How can a small protein grip a surface that mixes exposed strands, an aromatic ring and several positive charges? That is the problem posed by this site on the single-stranded DNA-binding protein of Nocardioides, where a tryptophan lies among arginines, glycines and a few acidic residues.

The target sequence is: MHDTVITLRGRLGGDVTVRAAGEAQVATFRVACTPRRYHRRTDSWVDGDTQWYSVNAWRALGDNCARSLRRGDPVVVHGRLEIRTWTNQAGEEVTSLEVEATAVGHDLGRGTTRFARTPRAADTAALEPAELAADDRAGEETPARDRSPAA

The starting design, a 78-residue minibinder, is: GVAITIQQKGPNTYTVYAIDDDDDDPGLAQRVTVEVSGPPKAQERQAFRKAYDILRAKGHDKLAEAVRAFAREKLARQ

The two are predicted to dock like this:
Amino acid sequence: MHDTVITLRGRLGGDVTVRAAGEAQVATFRVACTPRRYHRRTDSWVDGDTQWYSVNAWRALGDNCARSLRRGDPVVVHGRLEIRTWTNQAGEEVTSLEVEATAVGHDLGRGTTRFARTPRAADTAALEPAELAADDRAGEETPARDRSPAA
Amino acid sequence: GVAITIQQKGPNTYTVYAIDDDDDDPGLAQRVTVEVSGPPKAQERQAFRKAYDILRAKGHDKLAEAVRAFAREKLARQ
Repeated sequence: MHDTVITLRGRLGGDVTVRAAGEAQVATFRVACTPRRYHRRTDSWVDGDTQWYSVNAWRALGDNCARSLRRGDPVVVHGRLEIRTWTNQAGEEVTSLEVEATAVGHDLGRGTTRFARTPRAADTAALEPAELAADDRAGEETPARDRSPAA
Repeated sequence: GVAITIQQKGPNTYTVYAIDDDDDDPGLAQRVTVEVSGPPKAQERQAFRKAYDILRAKGHDKLAEAVRAFAREKLARQ
């Protein structure tokens, strides 16, 4: 089996949608990529045709996308490309460019972001941002510092 | 420029995506989902029309005009 792996840069066309797929959750969103083409005769760069991708992101990656990405956000997506062709109700051939993502991030060439670690289920169930902000250093000391195996 | 696409989400449901790649304003990325009716060959035209109307009503005139131009070109190739 030979998978096509692609890395693309573009913008979200709409907010992330989360749905159930069997026992797992999948996040889906659309990404618009407008490549720049060098046009030799005019010695200039011009926009090529926009390519629209449907991106699937599973499990924790999908959850993080849903929490982090907003419509219009500039993103980089890396994953496996699948091209699907089918005939629609009107008898027209339709081609879908689909990416099973393994990595997604904001494109820092187009802006900034604030990183937060992926929350564990127990952590998110117990804490709210306001509660964390109000808790000034309550956990300063447990003597068992965490890293006993690593030192 | 403005990037437009349309995606069929169900038998009578379409989503039109419109994003102005020249502007960093998040409000210039729109996703409009519409319900349509009638024969399959007429549904896409109806979806573009409804999406245009919704974008105009929201004050997104640039995106709405881009949807209309995209629809004209796409439907003429059928």

Every structure and every effect on binding described here is computed rather than measured. All mutations are in the binder, and each mutant is made from and compared with the baseline, the best design so far.

## A loop aspartate

What happens when Asp24Asn removes a negative charge? Predicted binding is essentially unchanged, and the baseline stays. The aspartate forms salt bridges with the target's Arg11 and Arg110, whereas asparagine finds no lasting partner. Those bridges seem to add little net benefit, perhaps because water competes well for charges on a loop.

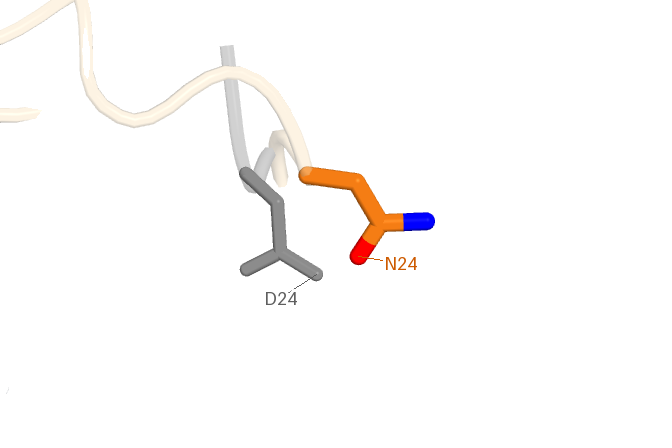
Asp24Asn is shown with the old side chain in gray and the new in orange, while target residues, blue in other close-ups, are too distant to be drawn. Only one of the repeated predictions is pictured each time, with dashes for its possible hydrogen bonds; the text goes by what most predictions agree on, which may be fewer bonds.

## Alanine on the first strand

What does a ring do here, as in Ala3Phe? It is predicted to be damaging. Alanine rests against the target's Thr50 and Trp52, but with phenylalanine the binder has no reliable placement on the target. The space that suits a methyl group may be too tight for a ring.

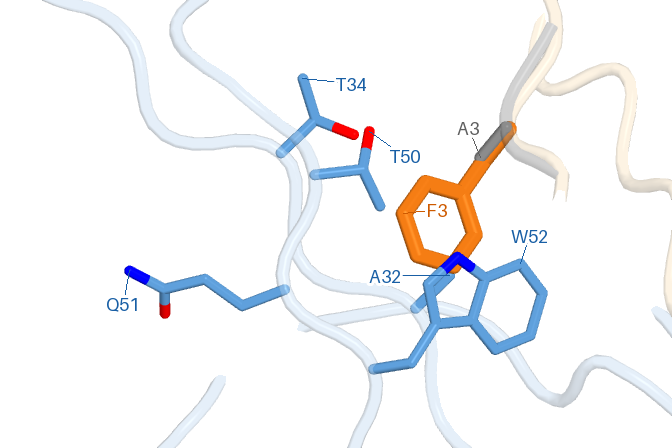
Ala3Phe is shown with target residues Ala32, Thr50 and Trp52.

## Tyrosine on the second strand

How does Tyr17Arg fare? Predicted affinity decreases. The tyrosine lies against Gly13, Arg30 and Trp52 of the target, and the mutant yields no convincing complex. Losing the ring could be responsible, as could placing a positive charge beside a target arginine.

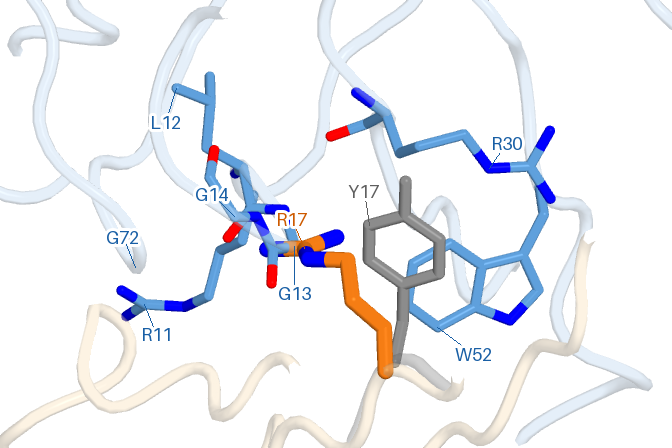
Tyr17Arg appears among target residues Gly13, Arg30 and Trp52.

## Tryptophan at position 19

What about Ile19Trp, further along the same strand? Predicted binding is weaker. Isoleucine sits against the target's Arg11 and Trp52, while the mutant's position on the target is uncertain. Tryptophan offers more nonpolar surface, but its broad, rigid rings may not fit where a compact branched chain does.

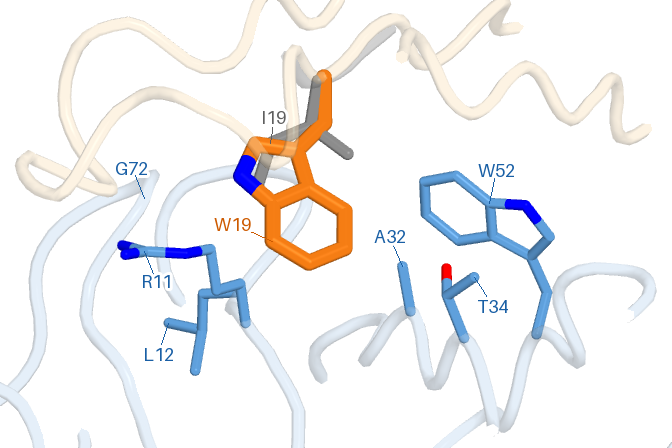
Ile19Trp is drawn with the target's Arg11, Ala32 and Trp52.

## An acid at position 17

How does a negative charge behave in Tyr17Asp? Predicted binding is weaker, with no dependable bound arrangement. Aspartate could in principle pair with the target's Arg30, but it is too small to cover Gly13, Arg30 and Trp52 as tyrosine does. Since both charges lose ground, the ring's packing is probably what matters.

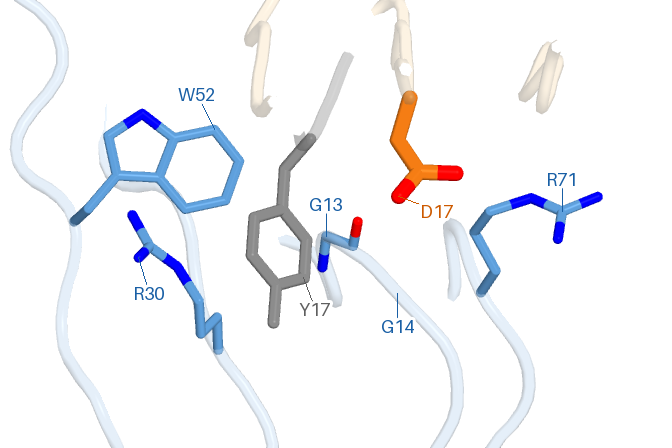
Tyr17Asp is shown near target residues Gly13, Arg30 and Trp52.

## A loop and the helix

What follows from Asp21Glu + Lys41Val? The pair is predicted to be damaging. In the baseline, Asp21 forms a salt bridge from its loop to the target's Arg11, and Lys41 on the helix touches the target's Ala90. The mutant cannot be placed with confidence, so its contacts offer no explanation, and either mutation could be responsible.

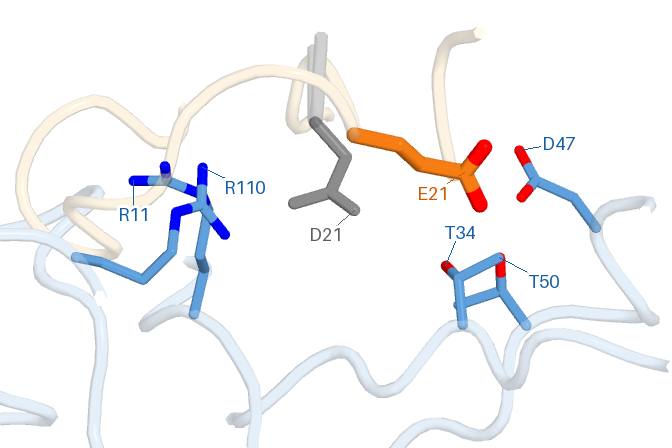
Asp21Glu appears with the target's Arg11, Asp47 and Arg110.

## The third strand and the helix

Where does Ala29Gln + Lys41Asp lead? Predicted affinity decreases. Ala29 lies against the target's Arg71 and makes a backbone hydrogen bond to it, while Lys41 meets the target's Ala90. No clear binding mode emerges for the mutant. Glutamine may crowd the strand, or aspartate may be repelled by the target's Glu92, but the two effects cannot be separated.

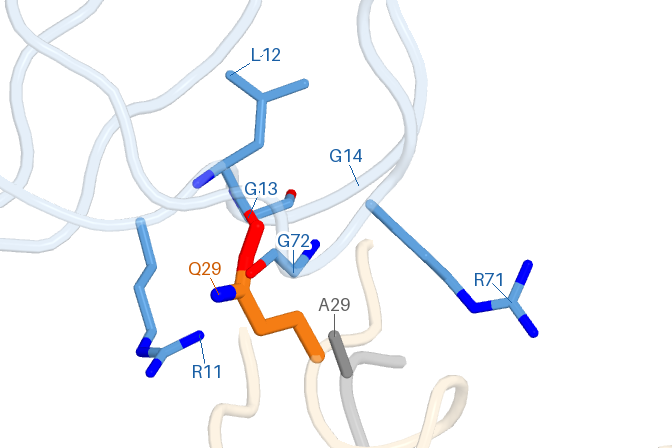
Ala29Gln is drawn with target residues Gly13, Arg71 and Gly72.

## Positions 19 and 31

What is the effect of Ile19Gln + Arg31Met? Predicted binding is weaker, and the modelled complex is unreliable. A polar amide replaces the isoleucine that covers the target's Arg11 and Trp52. Methionine, meanwhile, replaces an arginine that touches the target's Gly14 and hydrogen bonds to its Thr17. Either loss might matter.

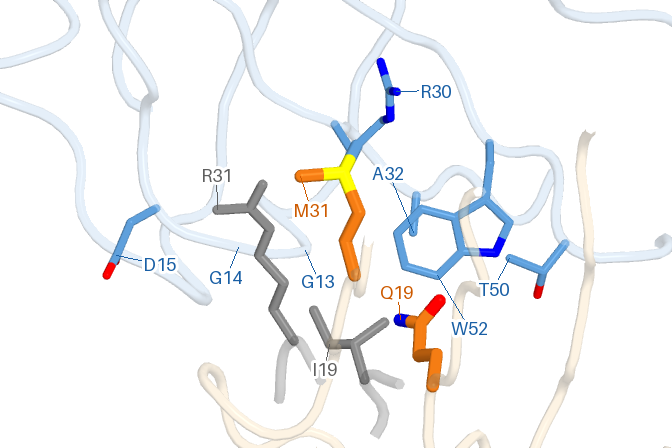
Ile19Gln + Arg31Met is shown with the target's Gly14, Asp15, Ala32 and Trp52.

## Glutamine at position 8

Does Gln8Arg make a difference? Yes, it is predicted to be damaging. This first-strand glutamine only grazes the target's Trp86, Asn88 and Gln89, yet with arginine the binder has no trustworthy placement. Such faint contacts do not explain the result, and the starting design is still the baseline.

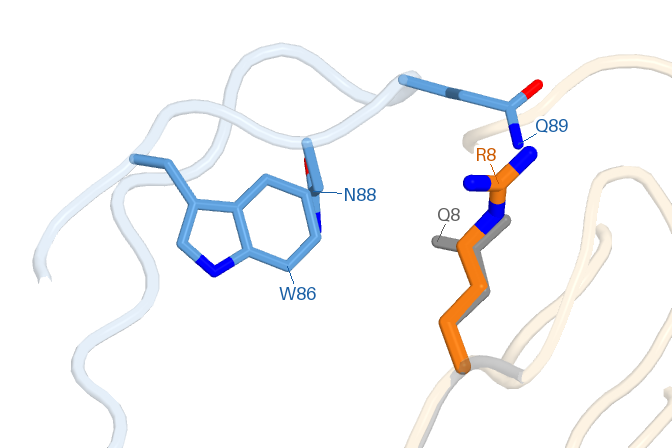
Gln8Arg appears beside target residues Trp86, Asn88 and Gln89.

## Moving a negative charge

What if one acid is added and another removed, as in Thr5Asp + Asp21Met? Predicted affinity increases, and both mutations enter the baseline. Asp5 keeps threonine's contact with the target's Trp52 and adds a salt bridge to its Arg30. Met21 gives up the salt bridge to the target's Arg11 and instead lies against that arginine and Ala32. Elsewhere, the binder's Gln8 gains a hydrogen bond to the target's Gln89, and the binder's Asp20 gains a backbone hydrogen bond to Arg11.

An arginine has both a charged tip and a hydrocarbon stem, so an acid and a nonpolar chain can each suit it. Which mutation contributes more is unknown, since they arrive together.

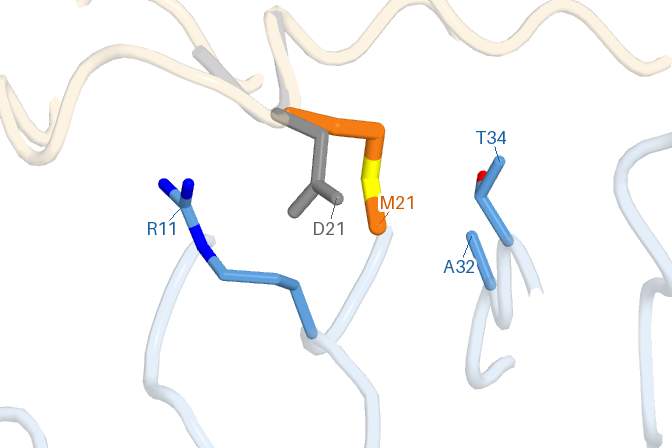
Asp21Met is shown with the target's Arg11, Ala32 and Thr34.

## One carbon fewer at position 4

How much does Ile4Val matter? It is predicted to be tolerated, and the baseline keeps isoleucine. Both residues make the same backbone hydrogen bond to the target's Trp52. That bond needs no particular side chain, and both of these sit comfortably in strands, which probably accounts for the tie.

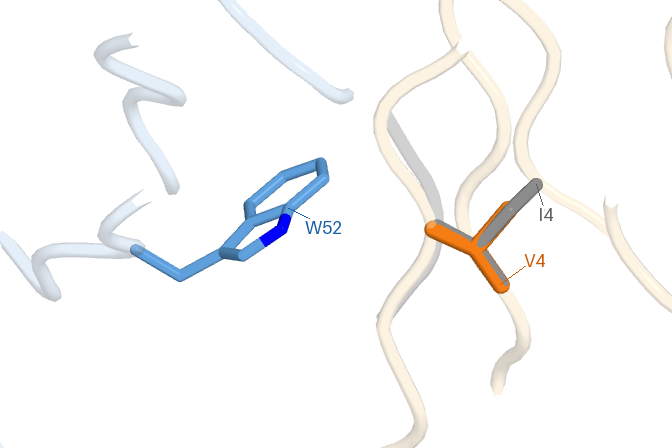
Ile4Val is drawn next to the target's Trp52.

## A loop leucine

What comes of Leu28Ser? Predicted binding is stronger, and Ser28 joins the baseline. Leucine has no persistent contact with the target, whereas serine hydrogen bonds to the target's Arg11. The small hydroxyl seems to put an idle position to use by giving the arginine a polar partner.

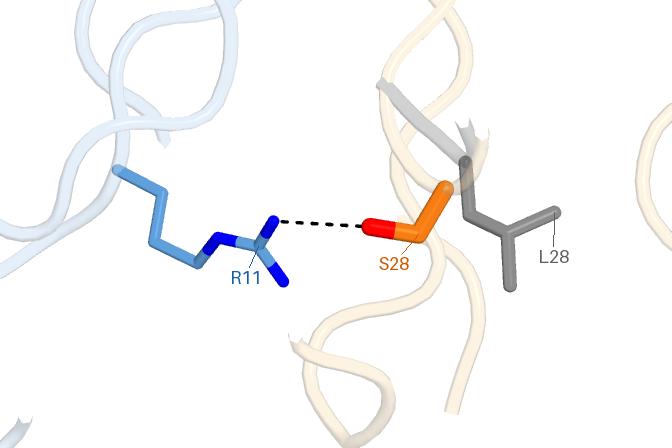
Leu28Ser appears with target residue Arg11.

## Positions 20 and 28

How does Asp20Ser + Ser28Gln compare? Predicted affinity decreases, so neither is kept. Both positions lose their hydrogen bonds to the target's Arg11: Ser20 only brushes it, and Gln28 has no regular partner.

Other contacts shift too. The binder's Asp23 trades a backbone hydrogen bond to Arg11 for salt bridges with the target's Arg11 and Arg110. The binder's Asp24 loses its bridge to Arg110, and its Gln78 loses a hydrogen bond to the target's Glu92. The new salt bridges apparently fail to make up for the losses, though neither mutation can be blamed alone.

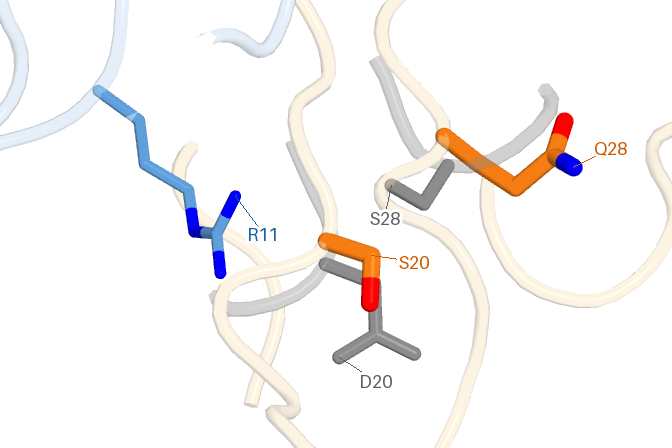
Asp20Ser + Ser28Gln is shown with the target's Arg11.

## A ring at position 7

What does Gln7Tyr do on the first strand? It is predicted to be damaging. Glutamine rests on the target's Arg30, but tyrosine holds no consistent contact, and the binder's Gln43 also loses its hydrogen bond to the target's Gln89. Aromatic rings can stack on arginine, but the geometry here does not seem to allow it.

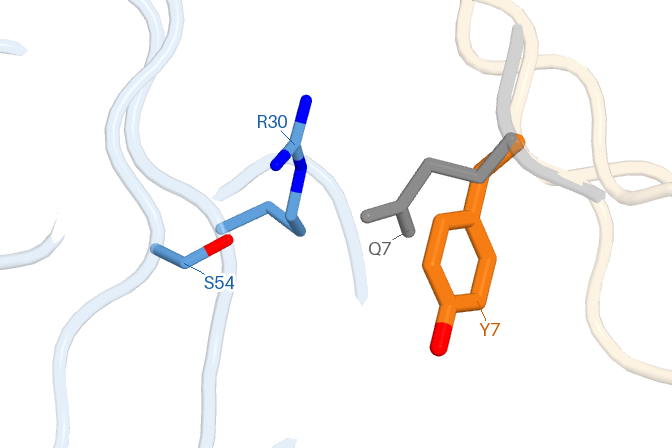
Gln7Tyr is drawn with target residues Arg30 and Ser54.

## Methionine at position 19

And a flexible chain, as in Ile19Met? Predicted binding is about the same, and isoleucine stays. Isoleucine contacts the target's Arg11, Gly13 and Trp52, while methionine contacts Arg11 and Leu12. A nonpolar chain of similar size can apparently exchange one patch for another at little cost.

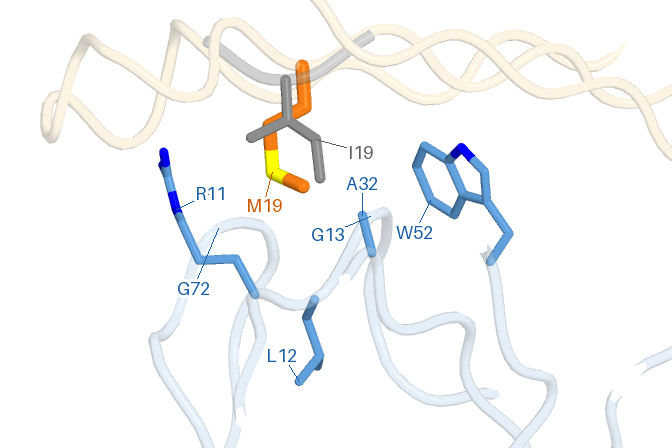
Ile19Met appears among the target's Arg11, Leu12, Gly13 and Trp52.

## Methionine at position 3

How does the same side chain fare in Ala3Met? Predicted binding is weaker. Methionine retains alanine's contacts with the target's Thr50 and Trp52 and also reaches Ala32 and Cys33, so the contacts alone do not explain the loss. Taken with Ala3Phe, the result suggests that extra bulk here costs more than it returns.

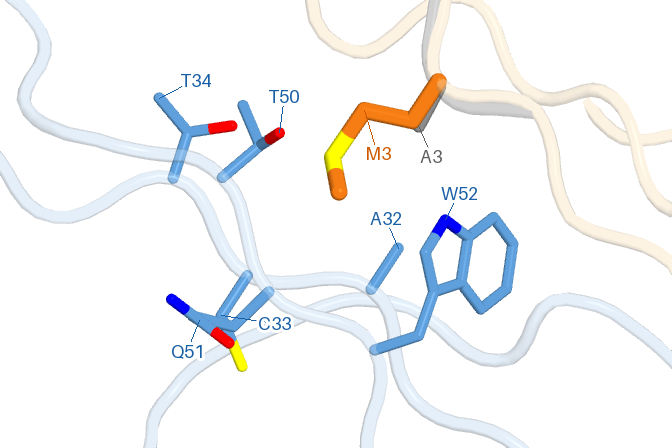
Ala3Met is shown with target residues Ala32, Cys33, Thr50 and Trp52.

## Reversing a charge

What happens on the third strand with Arg31Glu? It is predicted to be advantageous, and Glu31 enters the baseline. Like arginine, glutamate lies against the target's Gly14, but it adds a hydrogen bond to the backbone of the target's Asp15. The binder's Tyr17 now reaches Gly14 as well. These gains, perhaps helped by removing a positive charge from an arginine-rich interface, seem to outweigh the nearby negative charge of Asp15.

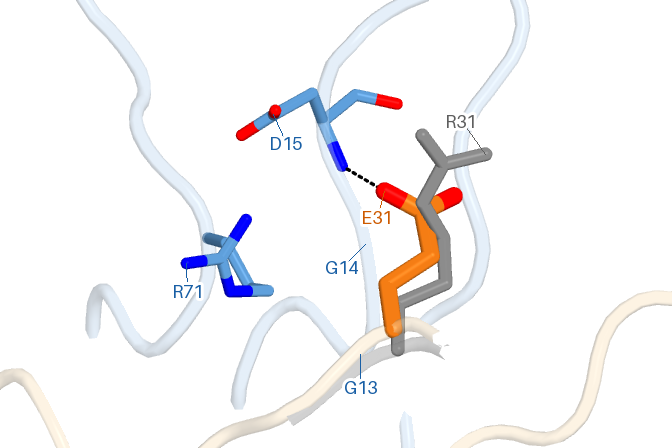
Arg31Glu is drawn with the target's Gly14, Asp15 and Arg71.

## Tyrosine at position 19

What does Ile19Tyr bring? Predicted affinity decreases sharply. Tyrosine touches the target's Arg11 and Ala32 but gives up isoleucine's contacts with Gly13 and Trp52. The binder's Asp20 and Met21 lose their hold on Arg11, and its Gln8 no longer rests against the target's Gln89. A new hydrogen bond from the binder's Gln7 to the target's Ser54 and a salt bridge from the binder's Asp24 to Arg11 do not compensate. As with tryptophan, the ring is probably too bulky for this spot.

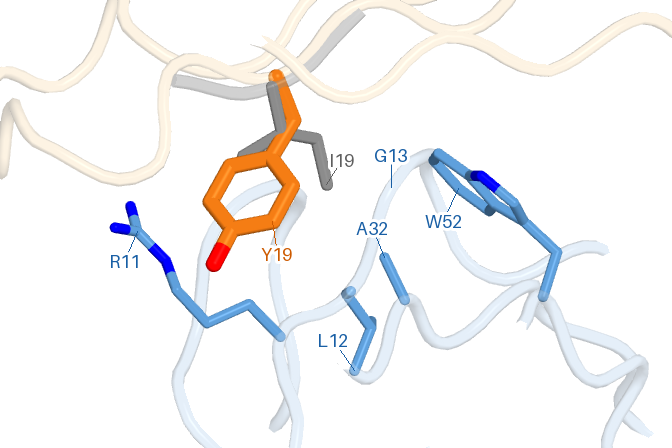
Ile19Tyr appears with target residues Arg11, Gly13, Ala32 and Trp52.

## What the target wants

Which design comes out ahead? It carries Thr5Asp + Asp21Met + Leu28Ser + Arg31Glu. Its predicted binding is far stronger than that of the start, and its interface is modelled with confidence.

Its sequence is: GVAIDIQQKGPNTYTVYAIDMDDDDPGSAQEVTVEVSGPPKAQERQAFRKAYDILRAKGHDKLAEAVRAFAREKLARQ

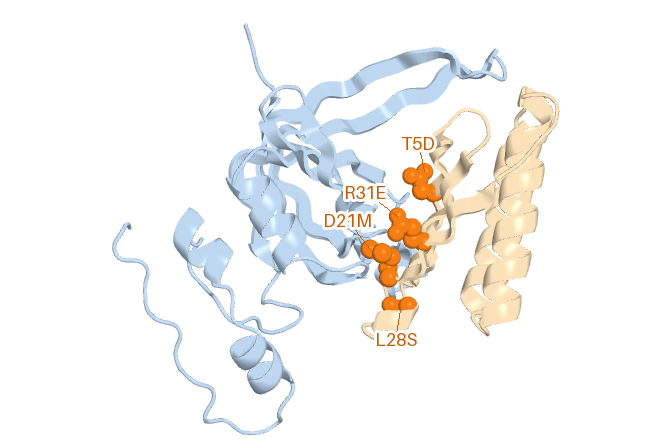
The whole final complex is shown with the target in pale blue, the binder in pale orange and the side chains that differ from the start as orange spheres.

The predictions favor binder strands that fit closely around the target's Trp52, with a small alanine at position 3, a backbone hydrogen bond from position 4, tyrosine at 17 and a medium-sized nonpolar chain, isoleucine or methionine, at 19. They also favor suitable partners for the target's arginines: the binder's Asp5 and Gln7 for Arg30, and its Met21, Ser28 and Asp20 backbone bond for Arg11, with Asp5 and Met21 supported only as a pair. At binder position 31, they prefer a glutamate that reaches the target's backbone.

What should be avoided? The predictions argue against bulk at binder position 3, rings at 7 or 19, arginine at 8 and either charge at 17. Nor do they reward salt bridges or added contacts automatically, since on this surface the fit of each side chain appears to count for more.